# Designing a minibinder for the basic face of a winged helix-turn-helix domain

The chemical problem at this site was to complement a crowd of arginines and lysines while also covering small hydrophobic patches and accommodating a few acidic side chains. The target was a winged helix-turn-helix domain-containing protein from Alphaproteobacteria.

Target sequence: MLRRQESDYSRRKRVGVTYRFGGWKLRTKTRELHSPRGEAVRLTKVEHALLVAFLDKPQIPLAREHLLQSTRIHEDIFDRSIDVQILRLRKKLELDASSPRMILTQRGRGYVFALPVERD

Starting binder, 93 residues: STARLRELFREYMRLFIEILKWDRAGMDDIAEEVFERGQVVLEELEEEARKHEEEAEEDEDLADLLIEIGDLADMHREMYAQARRRRREAANQ

The binder met the target with two helices, helix 1 supplying mostly hydrophobic contacts and helix 3 mostly acidic ones. Each variant was made from the best design so far, called the baseline. All structures and binding effects here were predicted by a model, and none was measured in an experiment.

## The acidic stripe and the start of helix 1

The first variant combined E60→L and D71→E on helix 3. Binder E60 had formed a salt bridge with target R31 and rested against K45, while binder D71 had paired with target R88, close to the like-charged E47. The variant scored below the baseline. It could not be placed reliably on the target, so the loss of the R31 bridge was only a plausible cause.

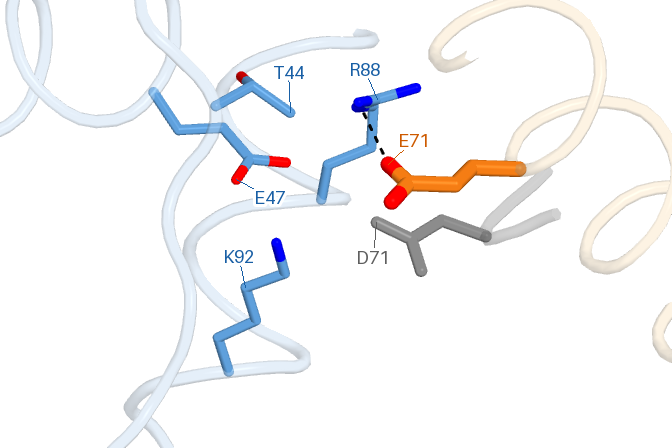
D71→E near target T44, E47, R88 and K92, with the old side chain gray, the new one orange and target residues blue. Here and below, any dashes link polar atoms that lie close in one sampled model; some don't hold up in repeat predictions, and the text doesn't count them.

R6→Y replaced a helix 1 arginine that lay against target I77. The result scored about level with the baseline and was not kept. The tyrosine found no steady partner, suggesting that the original contact contributed little.

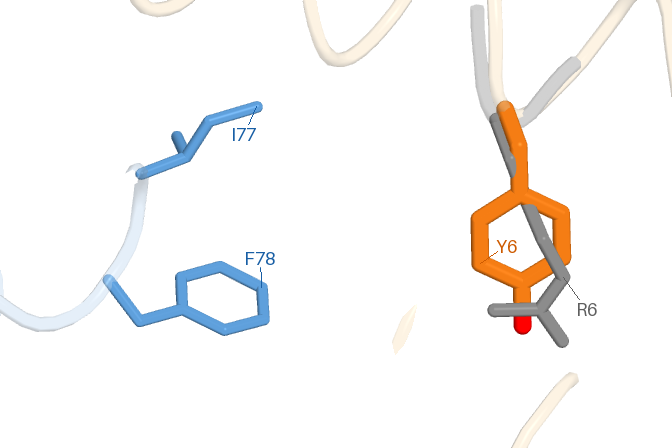
R6→Y beside target I77 and F78.

E60→Q and D61→E altered neighboring acids that had bridged to target R31 and K45, respectively. Together they were expected to reduce affinity. No dependable pose emerged, and either neutralizing one acid or lengthening the other could have been costly.

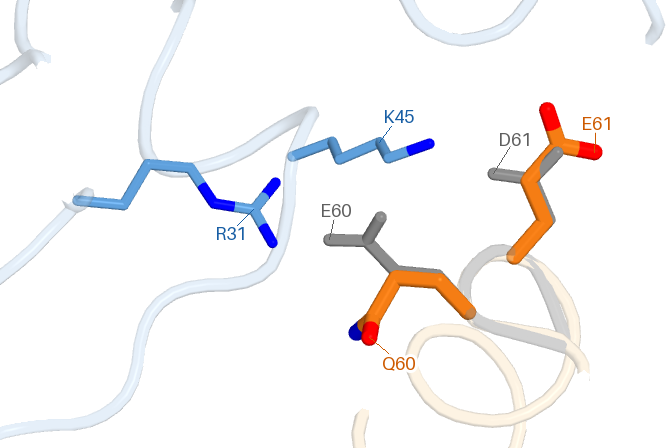
E60→Q and D61→E overlaid on the earlier pose, with target R31 and K45.

E60→Q was then tried alone, again opposite target R31, and scored below the baseline. Its docking was uncertain, but since glutamine has nearly glutamate's shape, the missing charge was the likely problem.

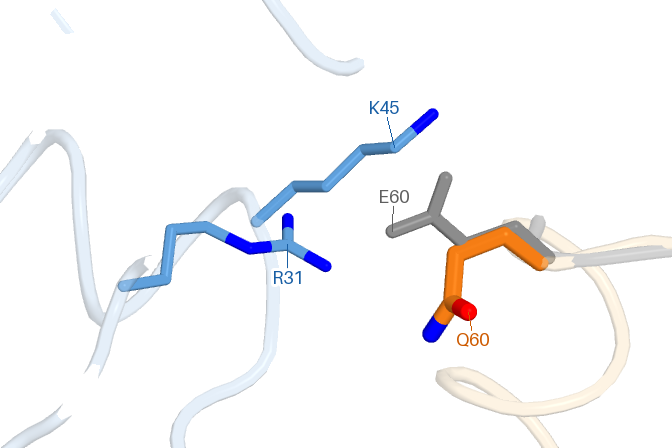
E60→Q overlaid on the earlier pose, with target R31 and K45.

## The hydrophobic patch and its charged rim

I17→V shortened a side chain touching target S81, and the accompanying L65→Q made polar a residue that grazed target F78 and R80. This pair scored below the baseline, with no clear binding mode. Both substitutions removed nonpolar surface, which may have loosened the packing.

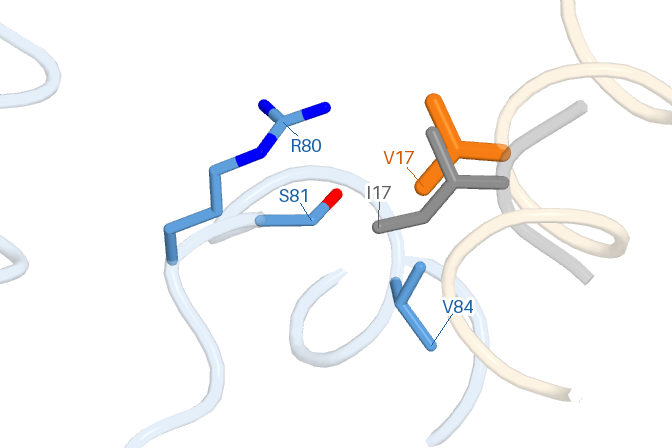
I17→V near target R80, S81 and V84.

Next, L20→I changed the branching of a residue lying on target L87, while E60→Y replaced the partner of target R31. Affinity was expected to fall. The complex was poorly defined, and the effect of the isoleucine could not be separated out.

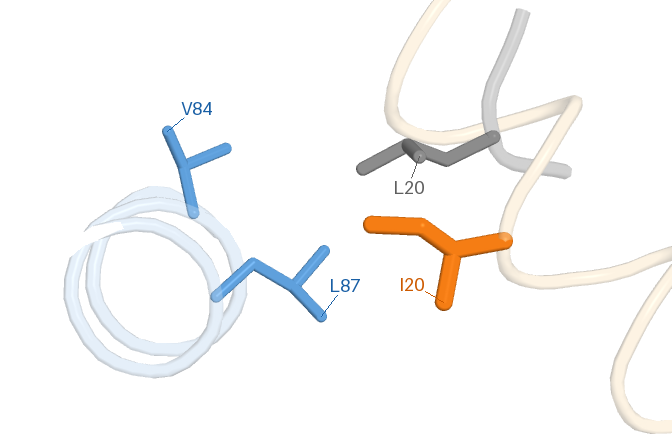
L20→I beside target V84 and L87.

By itself, E60→Y put an aromatic ring where the acid had met target R31 and K45. It too scored below the baseline and gave no trustworthy pose. As with glutamine, the simplest reading was that this spot favored a negative charge.

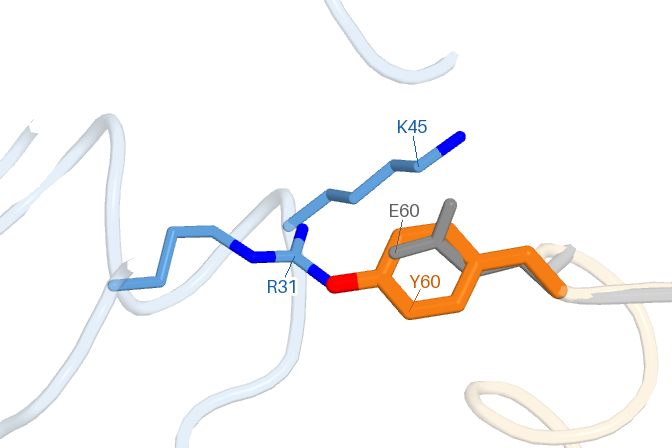
E60→Y overlaid on the earlier pose, with target R31 and K45.

R6→Y, at the contact with target I77, returned alongside M75→L, whose methionine had spanned target L87, R88 and K91. The combination scored above the baseline and replaced it. Binder Y6 had no steady contact, and binder L75 touched only target K91. Because R6→Y alone had been neutral, leucine probably supplied the gain. Its reduced contacts did not explain why, although a less flexible side chain may cost less to hold in place.

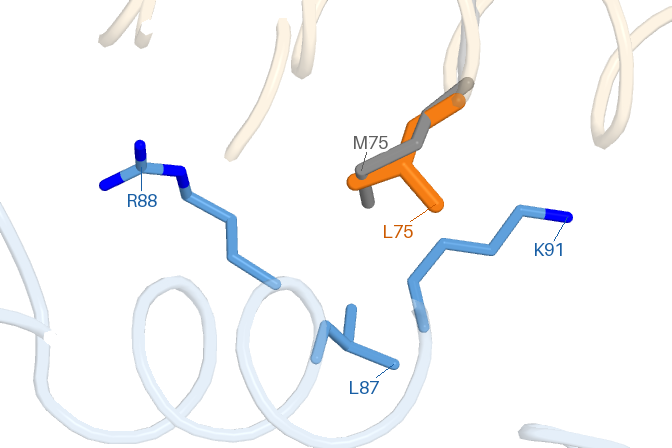
M75→L beside target L87, R88 and K91.

On that new baseline, F9→N and F16→L removed two helix 1 rings, the first brushing target R80 and the second covering target V84. The variant was expected to reduce affinity sharply. With no reliable pose, lost hydrophobic coverage was a reasonable guess, but neither substitution could be singled out.

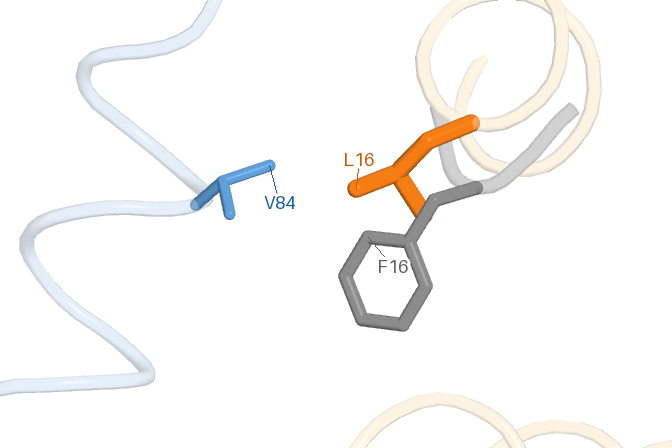
F16→L beside target V84.

R10→S came with I67→L. Binder R10 had only skimmed target F78 and D79, whereas binder I67 sat against target R42 and T44. The pair scored below the baseline, and its placement was unresolved. Leucine's branching may have fitted poorly, or the arginine may have mattered more than its light contacts implied.

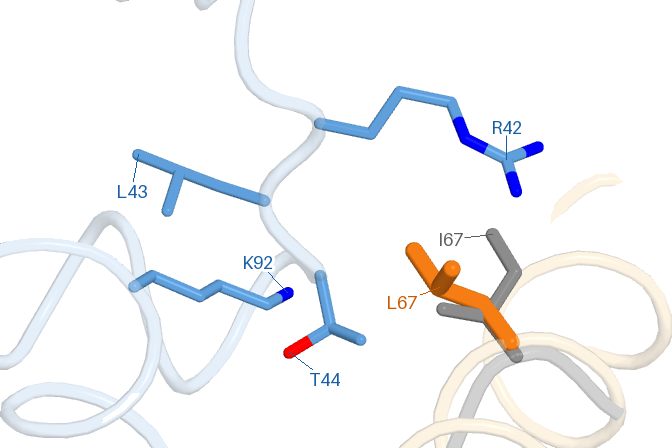
I67→L near target R42, L43, T44 and K92.

I67→M put an unbranched side chain at the same contact with target R42 and T44. It scored far above the baseline and was carried forward. Methionine kept both partners, while binder E60 slipped off target K45, so the contacts alone did not account for the gain. A flexible chain may have followed this surface more closely than a branched one.

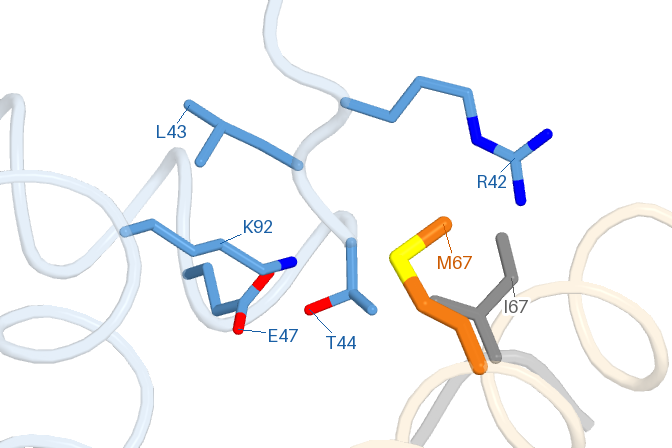
I67→M near target R42, L43, T44, E47 and K92.

R10→H changed a residue now in faint contact with target I77, and L75→E placed an acid where leucine leaned on target K91. A large reduction in affinity was expected, and no convincing complex was found. Despite the nearby positive charge, binder position 75 may have needed nonpolar contact with the lysine's carbon chain, though the histidine could also have contributed.

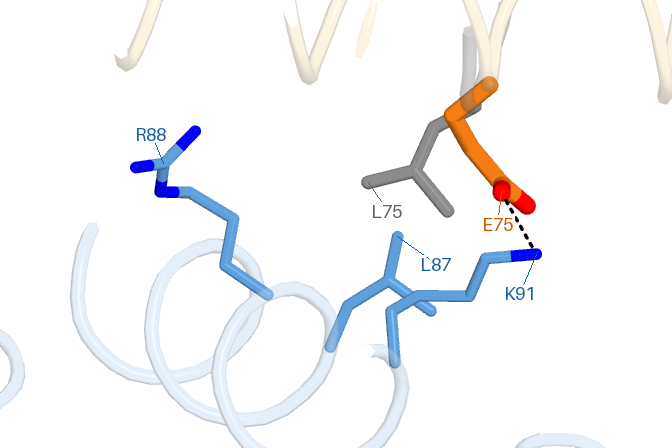
L75→E beside target L87, R88 and K91.

## The target's loops and the outlying salt bridges

F9→R replaced the ring that rested on target F78 in this baseline. The variant scored below it. Arginine still reached F78, and binder E60 and L75 picked up target K45 and L87, but binder E68 lost its bridge to target R80. An added positive charge near R80 may have disturbed that pairing.

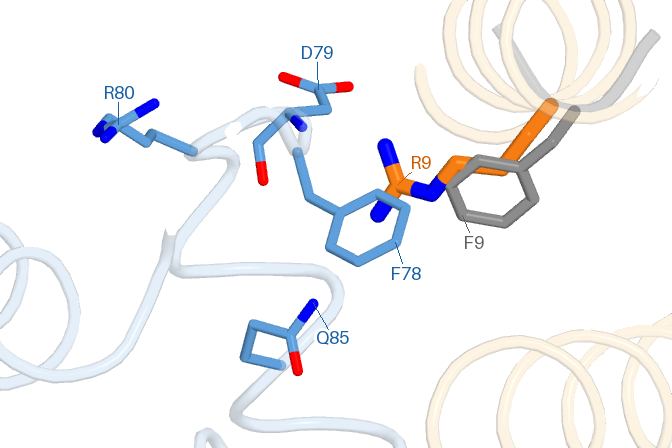
F9→R near target F78, D79, R80 and Q85.

R14→T, at a position with no steady target contact, was paired with E60→W at the bridge to target R31. This scored far below the baseline and could not be docked with confidence. The direction matched every other loss of binder E60, although either tryptophan's bulk or the threonine might have deepened the drop.

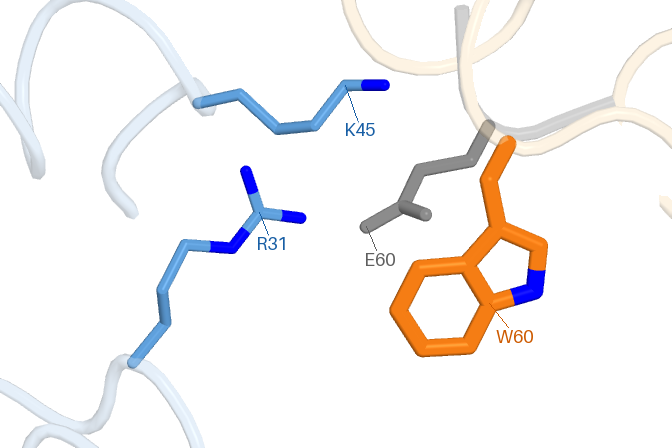
E60→W beside target R31 and K45.

R24→K altered a salt bridge to target D83, while L65→W enlarged a residue at the fringe of target F78. The two were expected to reduce affinity greatly, and the binding geometry was left uncertain. Lysine's shorter reach and crowding by tryptophan were both possible causes.

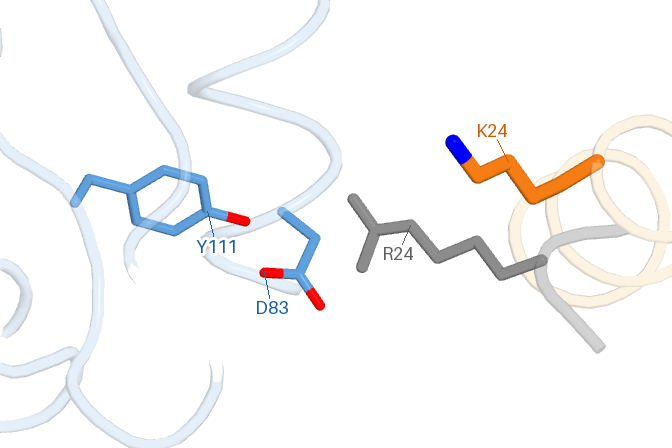
R24→K near target D83 and Y111.

R14→E reversed a charge with no steady target partner, and R24→H again changed the residue paired with target D83. The variant scored far below the baseline. Neither new residue held a target contact, and binder E68 lost its bridge to target R80. Binder F16, E60 and L72 gained packing, apparently too little to compensate. The broken bridges offered a likely explanation, but neither substitution was tested alone.

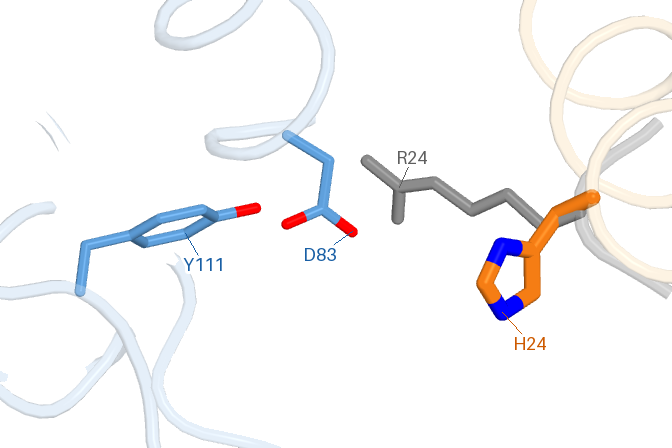
R24→H near target D83 and Y111.

## Along helix 3

D61→F and E68→T removed two acids. Binder D61 had paired with target K45, while binder E68 had bridged target R80 and R88 and hydrogen-bonded to Q85. The result scored far below the baseline, with no credible pose. Stripping that much negative charge from opposite a basic surface was the probable reason.

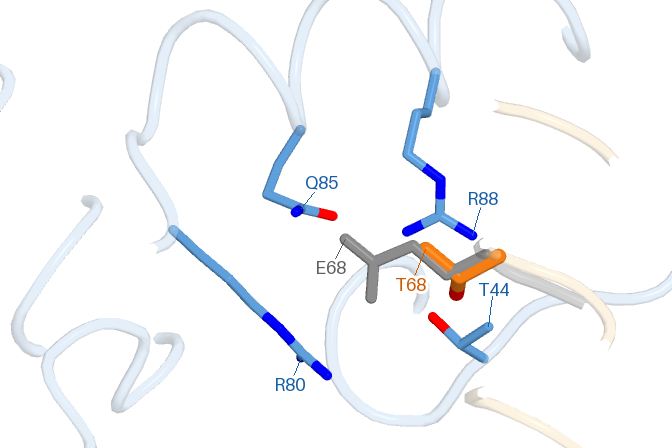
E68→T overlaid on the earlier pose, with target T44, R80, Q85 and R88.

Q82→R and R87→L changed two binder residues late in helix 3, neither in steady contact with the target. They were expected to enhance affinity, and both entered the baseline. The new side chains also stayed off the target, but binder E60, L72 and L75 gained packing against target K45, R88 and L87, respectively. The benefit was presumably indirect, perhaps a shift in how the helix sat.

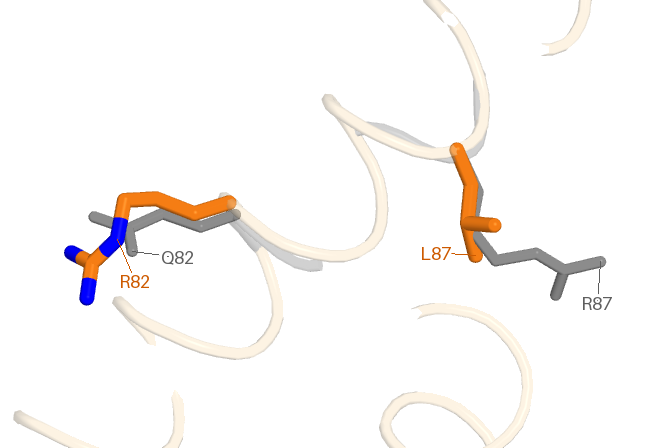
Q82→R and R87→L, with no target residue close enough to be drawn.

D61→Y exchanged the acid paired with target K45 for an aromatic residue, and it scored far below the baseline. Tyrosine lay against target K45 and E75, binder E60 took up a bridge to K45, and binder M13 reached target D79. However, binder R10 left target F78, and binder E68 lost its packing against target R80 and its hydrogen bond to Q85. The new contacts seemed a poor substitute for the original polar network.

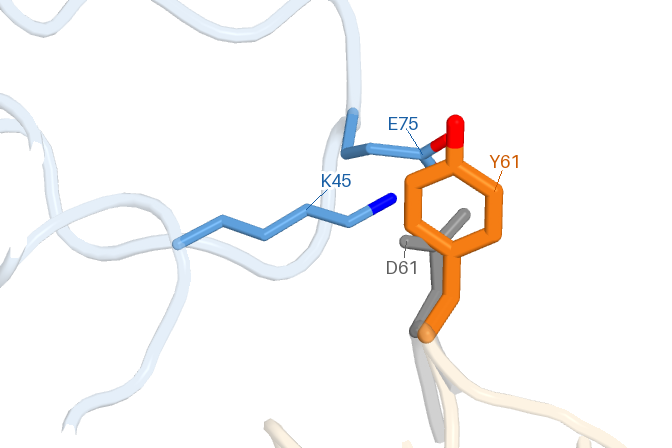
D61→Y beside target K45 and E75.

## The whole interface

The best design carried R6→Y, I67→M, M75→L, Q82→R and R87→L. It scored far above the starting design, and its interface was predicted with confidence.

Final sequence: STARLYELFREYMRLFIEILKWDRAGMDDIAEEVFERGQVVLEELEEEARKHEEEAEEDEDLADLLMEIGDLADLHREMYARARRRLREAANQ

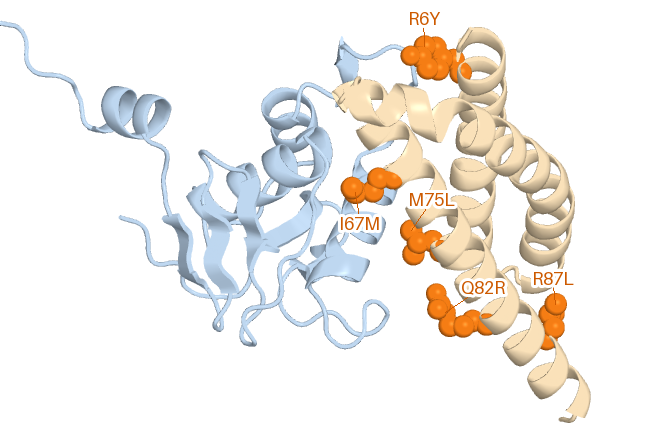
The final complex, with the target pale blue, the binder pale orange and side chains that differ from the start as orange spheres.

The predictions favored an acidic stripe on binder helix 3, with E60 facing target R31, D61 facing target K45, and E68 reaching target R80, Q85 and R88. Single substitutions supported the first two acids, while the case for E68 rested on its contacts and a paired change. Binder D64, D71 and E78 extended the stripe but were never varied alone. Between the acids, the predictions preferred methionine at binder position 67, against target R42 and T44, and probably leucine at 75, against target L87, R88 and K91.

On helix 1, the favored design kept binder F9 on target F78, binder F16 and L20 over target V84 and L87, and binder R24 paired with target D83, though most of that evidence came from double substitutions. The changes to avoid, by these predictions, were replacing the stripe's acids with neutral or aromatic residues, putting arginine at binder position 9, and shrinking the hydrophobic contacts or making them polar.